Redesigning a minibinder against nucleoredoxin-like protein 2

The target is isoform 2 of nucleoredoxin-like protein 2, from Amniota.

Target sequence: MVDVLGGRRLVTREGTVVEAEVALQNKVVALYFAAGRCSPSRDFTPLLCDFYTELVSEARRPAPFEVVFVSADGSAEEMLDFMRELHGSWLALPFHDPYRQ

Starting minibinder: QITLDIIFEMERDARRFARLVLRRGGMRPYRIYVERPENIVEPRSDDVPSLRRFLRVFRRILRVHFGPGHAAAAAAADSQ

The two are predicted to dock like this:
Amino acid sequence: MVDVLGGRRLVTREGTVVEAEVALQNKVVALYFAAGRCSPSRDFTPLLCDFYTELVSEARRPAPFEVVFVSADGSAEEMLDFMRELHGSWLALPFHDPYRQ
Amino acid sequence: QITLDIIFEMERDARRFARLVLRRGGMRPYRIYVERPENIVEPRSDDVPSLRRFLRVFRRILRVHFGPGHAAAAAAADSQ
């Protein structure tokens, strides 16, 4: 039950659209607010990626956990660059979704 | 600036999680979302070393309390 994102769509790093209600059902969700030009974001994202990879992506028994990136980047292009460079295989709110603000 | 909001299905899990994080140190939450769906815990986001320590605690909580077959309810049940 992640009501804060109910009725929204999320995107994978590759651009695939998924329904938030389906993708996040029965999971603990981390909303990750960050921006690619921000030094703390650039320092922390690899740590979160290792964490997610260990517990979810490469785990024999994946934890019921998901990350949803909420970009504070200045453009959709900056958002995508950040995701391609440093992010794990988690989800993101589309750049143009009003919930970003 | 970094913010990491952790959202739980059950309010009791969010409150238990917040207590465990505070007692373990290394993190100082800016806000606990107690007056909305109380499923959100917000660790302090401006200190990467503190967030790294938070991840260590969080990994333990996810493995022990939210693992397959034993959701966070196991830890929450023990606190009831």
């Amino acid at each position: 039950m992640v009501d804060v994102l109910g009725g929204r769509r999320l995107v994978t790093r590759e651009g695939t659209v998924v329904e938030a209600e389906v993708a996040l059902q029965n999971k603990v969700v981390a909303l990750y607010f960050a921006a690619g030009r921000c030094s703390p974001s650039r320092d922390f994202t690899p740590l979160l990626c290792d964490f997610y990879t260990e517990l979810v992506s490469e785990a024999r028994r994946p934890a019921p956990f998901e990350v949803v990136f909420v970009s504070a980047d200045g453009s959709a292009e900056e958002m995508l660059d950040f995701m391609r460079e440093l992010h794990g295989s988690w989800l993101a709110l589309p750049f143009h979704d009003p919930y970003r603000q | 600036q970094i913010t990491l909001d952790i959202i739980f299905e059950m309010e009791r899990d969010a409150r238990r999680f917040a207590r465990l994080v505070l007692r373990r140190g290394g993190m100082r939450p800016y806000r606990i979302y107690v007056e909305r769906p109380e499923n959100i815990v917000e660790p302090r986001s401006d200190d990467v070393p503190s967030l790294r320590r938070f991840l260590r605690v969080f990994r333990r909580i996810l493995r022990v309390h939210f693992g397959p077959g034993h959701a966070a309810a196991a830890a929450a049940a023990d606190s009831q």

Every structure and outcome here reflects a computer's prediction of the interface, not a laboratory measurement.

In the first round, the binder bearing F8L and E9R was predicted to engage the target far less tightly than the starting design, which served as the template. In the template, binder F8 rested on target V28, and binder E9 touched target M1 and hydrogen-bonded to its backbone. The variant had no reliable placement, so the cost could have come from losing the ring, reversing the charge, or both.

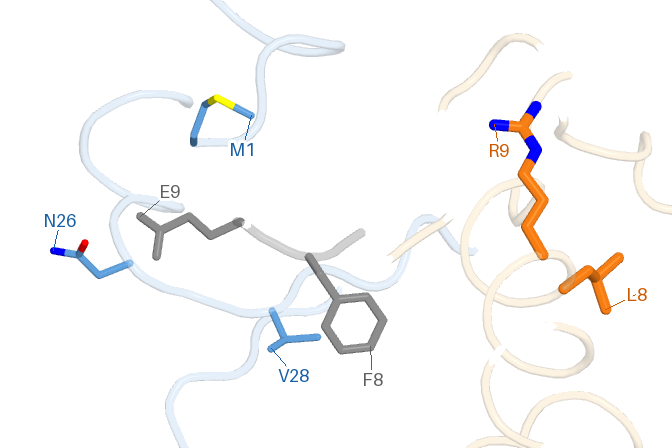
F8L and E9R laid onto the earlier pose near target M1, N26 and V28, with old side chains gray, new ones orange and target residues blue. Throughout, dashed lines are the polar contacts of just the one model drawn; only those that persist from model to model count as bonds in the text.

The predicted effect of I2A and E9L on binding was detrimental. Binder I2 had nestled among target Y32, P40, S41 and F44, whereas alanine reached only P40 and F44. Leucine at binder position 9 touched target M1 and N26, but its hydrocarbon side chain could not supply glutamate's hydrogen bond. Either loss might explain the decline.

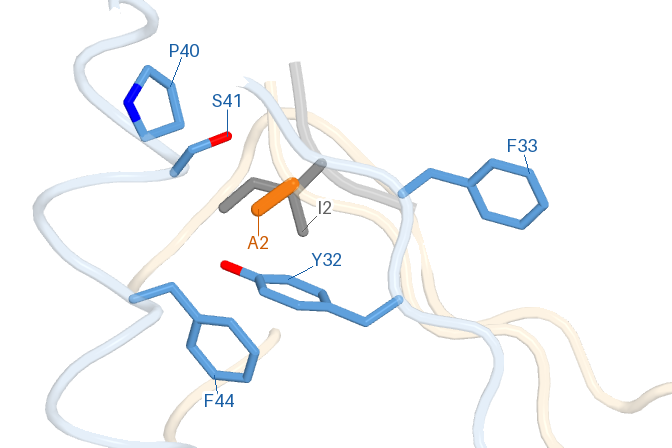
I2A beside target Y32, F33, P40, S41 and F44.

The complex with the Q1K variant was modelled to hold about as tightly as the template. Glutamine and lysine both merely grazed the target around F33, C38 and S41, suggesting that this end of the binder had little to lose. The swap was not kept.

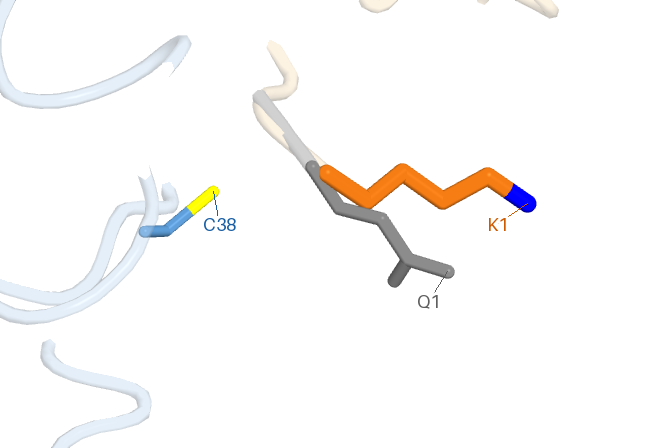
Q1K near target C38.

The binder bearing Q1L and F8I was predicted to engage the target far less tightly than the template, and its position became uncertain. Since the lightly engaged binder Q1 had tolerated lysine, suspicion fell on the loss of the F8 ring from target V28, although neither swap was tested alone.

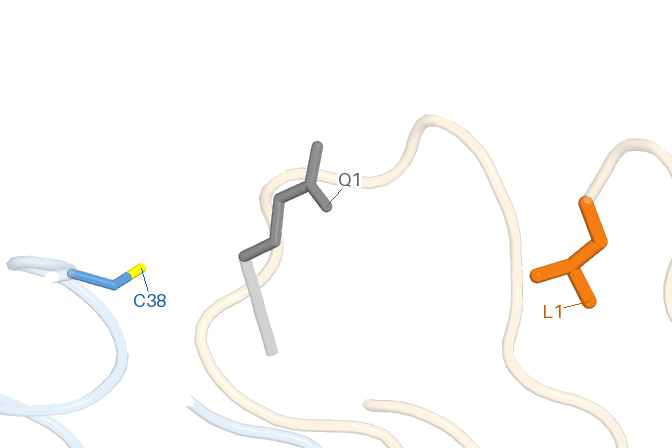
Q1L laid onto the earlier pose near target C38.

The computed effect of L4K on binding was strongly detrimental. Binder L4, in the first strand, had lain against target A30, Y32 and F44. Lysine left no convincing complex, plausibly because a charge is costly to bury among such largely nonpolar groups.

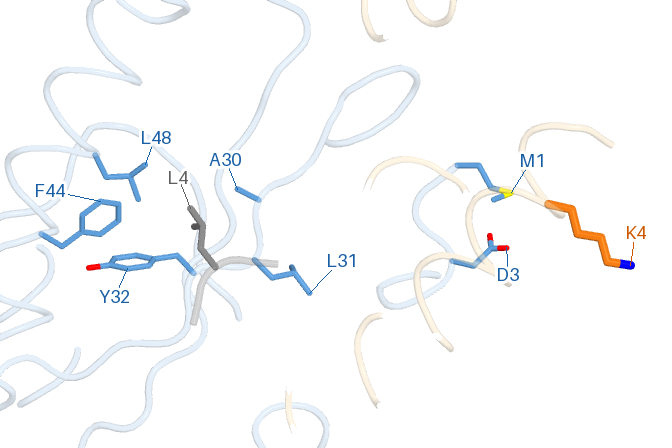
L4K laid onto the earlier pose among target residues including A30, Y32, F44 and L48.

The complex with the D5L variant was predicted to be far weaker than the template, with no settled binding mode. Binder D5 had paired with target L31 through a backbone hydrogen bond. Leucine has the same backbone groups, so that contact does not explain the result.

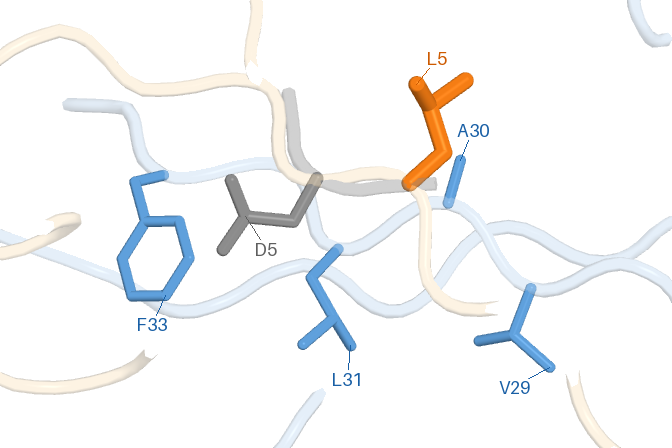
D5L beside target V29, A30, L31 and F33.

The binder bearing F66L was expected to engage the target less tightly than the template. Binder F66, in the second helix, had leaned on target V28, while leucine only brushed V28 and P64. Binder P68 also lost touch with target R61. The smaller side chain probably filled this edge of the interface less well.

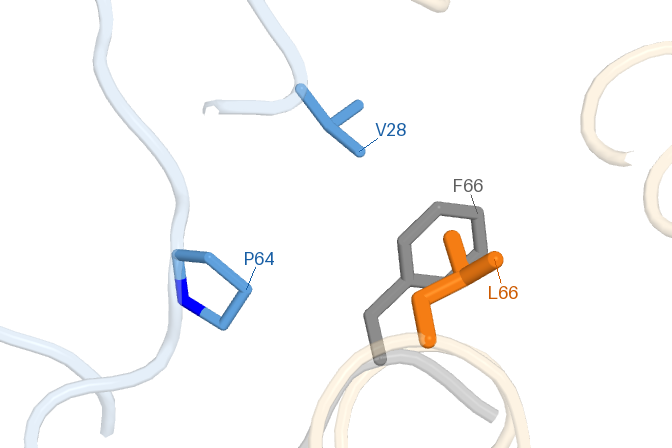
F66L near target V28 and P64.

The predicted effect of I7V and F8L on binding was severely detrimental. Binder I7 had touched target V2 and L31 while hydrogen-bonding to V29 backbone to backbone, and binder F8 had covered target V28. No trustworthy arrangement emerged. Valine usually suits a strand, which made F8L the likelier cause.

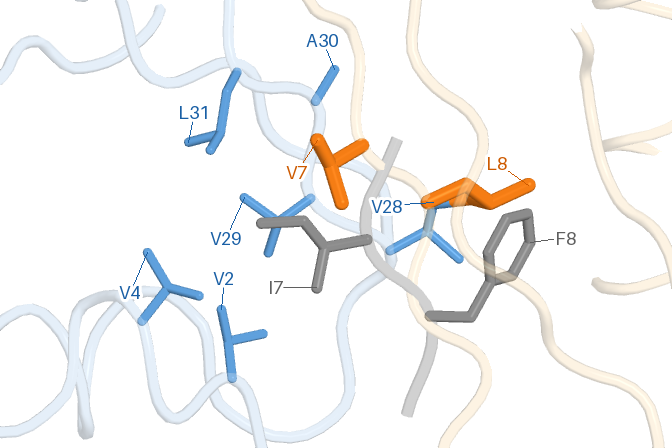
I7V and F8L along target V2, V4 and V28 to L31.

The complex with the L51V and F58Y variant was computed to be far weaker than the template and could not be placed reliably. On the binder's second helix, L51 had met target F44, and F58 had met target F51 and F65. Valine is shorter and less suited to helices, while tyrosine brings a hydroxyl to an oily patch. Either could have hurt.

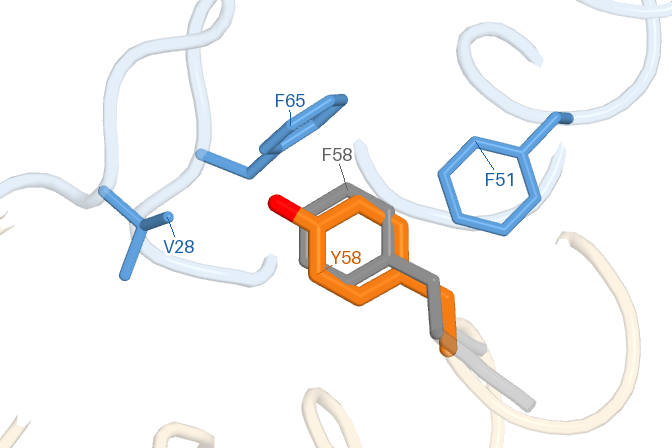
F58Y beside target V28, F51 and F65.

The binder bearing L4A was predicted to engage the target far less tightly than the template, again without a credible pose. Alanine adds no charge, but offers little surface to target A30, Y32 and F44. Together with L4K, this suggested that binder position 4 needed both bulk and hydrophobicity.

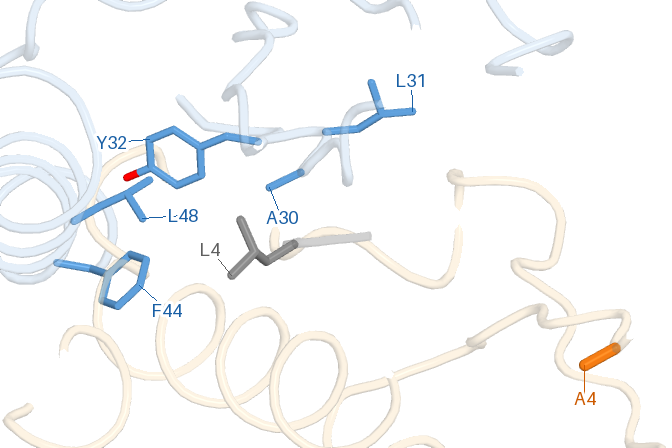
L4A laid onto the earlier pose near target A30, L31, Y32, F44 and L48.

The modelled effect of T3I and I7V on binding was roughly neutral. Like threonine, isoleucine at binder position 3 lay against target F33 and paired with its backbone. Binder V7 lost target V2 but kept L31 and the backbone bond to V29. Both swaps preserved beta branching, which favors strands. The template stayed unchanged, but this tolerance pointed more firmly to F8L in the earlier I7V and F8L pair.

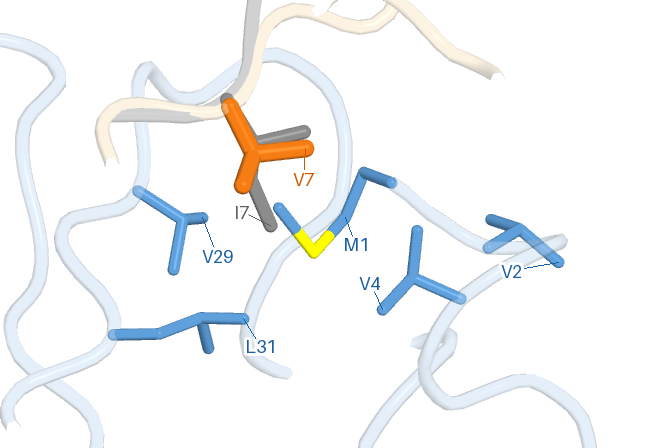
I7V near target M1, V2, V4, V29 and L31.

The complex with the T3V and F8M variant was predicted to be far weaker than the template, with no dependable orientation. Valine resembles the threonine that had sat against target F33, and isoleucine had been tolerated there. More probably, flexible methionine could not replace the flat binder F8 ring on target V28.

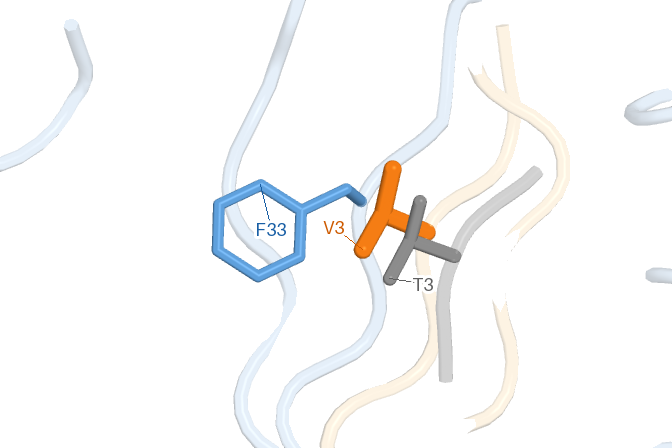
T3V beside target F33.

The binder bearing E38N was predicted to engage the target more tightly than the template. Binder E38, in a loop, had made no lasting contact, and asparagine just reached target V4. Binder I7 also gained target V4, binder E9 gained target V2, and binder P37 gained target D3. Removing a negative charge near the acidic D3 may have let the target's N-terminus settle closer. This variant became the template.

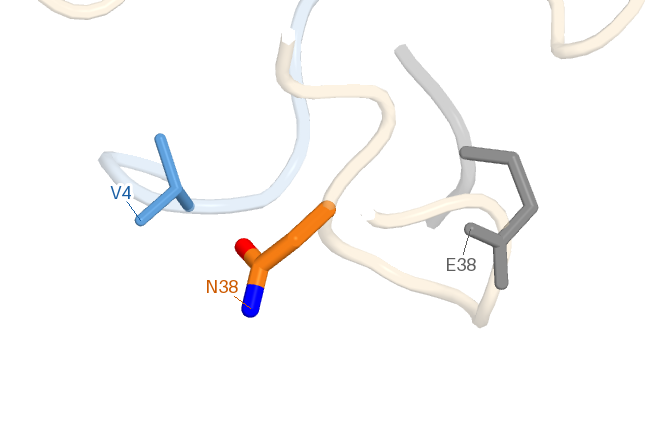
E38N near target V4, with the old binder laid onto the new pose.

The computed effect of F8R and R63Q on binding was strongly detrimental, and the pose became uncertain. Arginine put a charge where binder F8 had met the nonpolar target V28. Binder R63 had touched target L55 and formed a salt bridge with target E54, which neutral glutamine cannot make. Their separate costs could not be told apart.

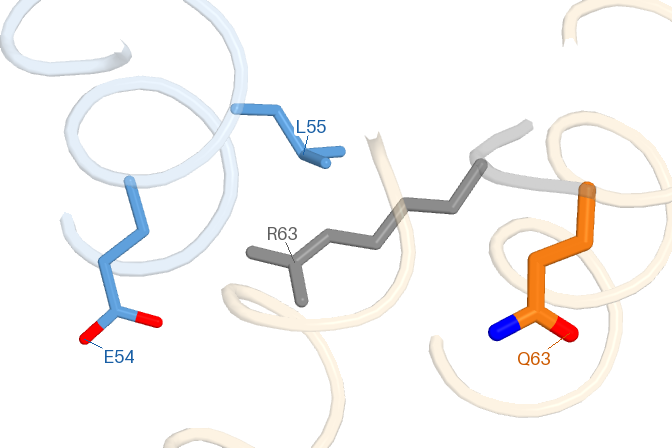
R63Q near target E54 and L55.

The complex with the I7V and F58A variant was predicted to hold more tightly than the template. Binder V7 kept target V2, L31 and the V29 backbone bond, but lost V4. Binder A58 kept target F51 and lost F65. Elsewhere, binder L4 gained target L48 and binder L62 gained target L55, while binder P37, V48 and R59 lost target D3, D43 and L55, respectively. Removing the ring may have let the helix reseat, but F58A was never tried alone, and I7V had been neutral only in another context. Both swaps entered the template.

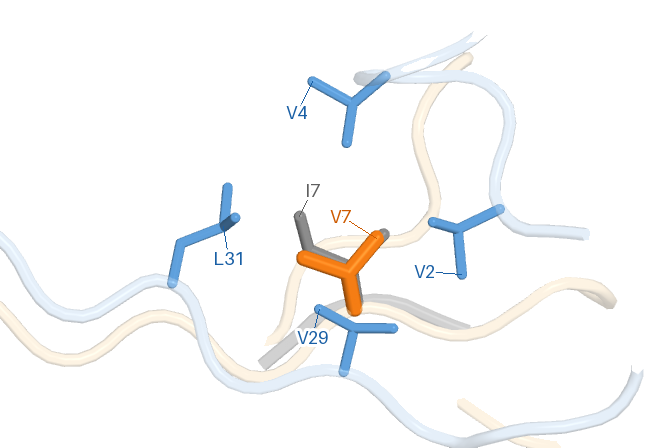
I7V beside target V2, V4, V29 and L31.

The binder bearing D5Q and E9D was expected to engage the target about as tightly as the template. Binder Q5 kept the backbone pairing with target L31 and added a contact with F33. Binder D9 hydrogen-bonded to the backbone of target M1 and V2, where E9 had bonded to M1 and N26. It no longer nestled against V2, and binder V48 lost target F44. Gains and losses may have offset each other, and neither swap was kept.

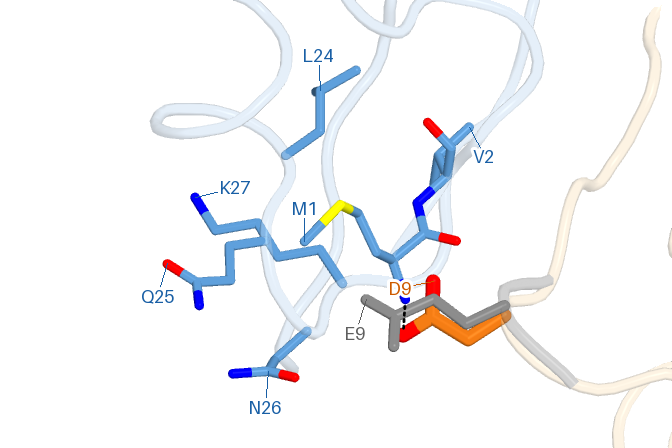
E9D near target M1, V2 and L24 to K27.

The predicted effect of R63L on binding was severely detrimental, leaving no well-defined complex. In this template, binder R63 only skimmed target L55, so its direct contacts do not explain so large a drop. Its positive charge may still have mattered near target E54.

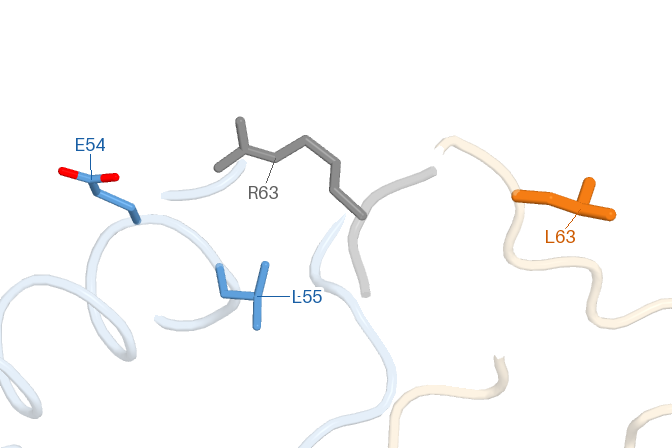
R63L laid onto the earlier pose near target E54 and L55.

The complex with the T3A and F8I variant was modelled as far weaker than the template and lacked a reliable pose. Alanine offered target F33 less surface than binder T3 had, and isoleucine removed the ring over target V28. The result matched every other round that replaced binder F8, though T3A could have contributed.

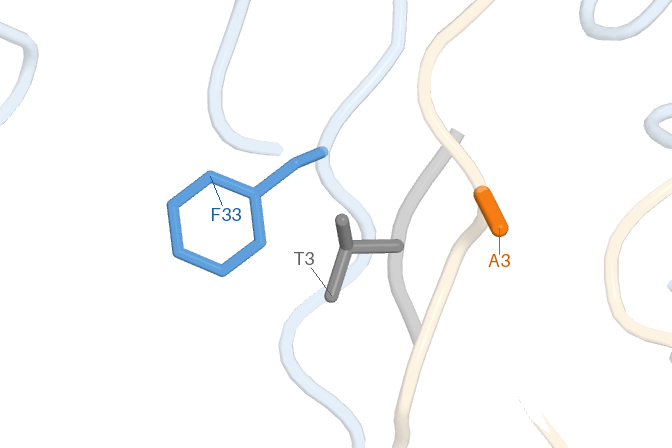
T3A laid onto the earlier pose beside target F33.

The best design overall carried I7V, E38N and F58A. It was predicted to bind far better than the start, with a confidently modelled interface.

Final minibinder: QITLDIVFEMERDARRFARLVLRRGGMRPYRIYVERPNNIVEPRSDDVPSLRRFLRVARRILRVHFGPGHAAAAAAADSQ

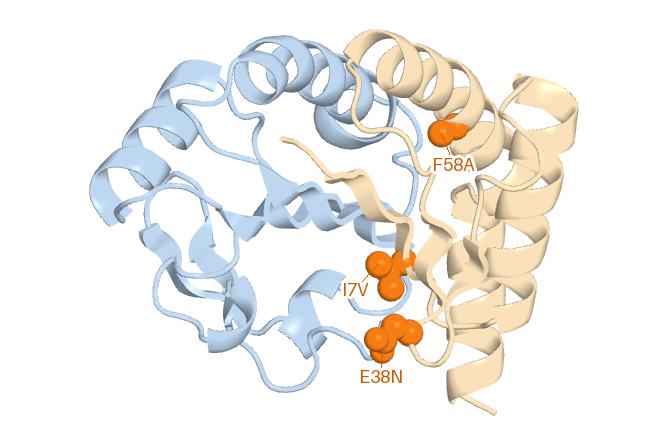
The final complex, with the target pale blue, the binder pale orange and the side chains that differ from the start as orange spheres.

For this target, the predictions favor a binder strand whose positions 3, 5 and 7 pair with the backbone of target F33, L31 and V29. Beta-branched residues suit binder positions 3 and 7, and position 5 accepted aspartate or glutamine but not leucine. Binder position 4 appears to need a bulky hydrophobe against target Y32 and F44, so lysine and alanine are best avoided. Phenylalanine is favored at binder position 8 over target V28, although its replacements always came with another swap. More tentatively, the predictions favor isoleucine at binder position 2, and an acidic side chain at 9 for the target's N-terminal backbone. At binder position 38, neutral asparagine is preferred to glutamate.

Along the second helix, the modelled interface relies on nonpolar binder V48, L51, L55 and L62 covering the target's helical face from P40 to L55, with binder R59 forming a salt bridge to target E54. The predictions also favor arginine over leucine at binder position 63, and phenylalanine over leucine at 66. Binder position 58 needs no ring, since alanine served there alongside V7 in the design with the strongest predicted binding.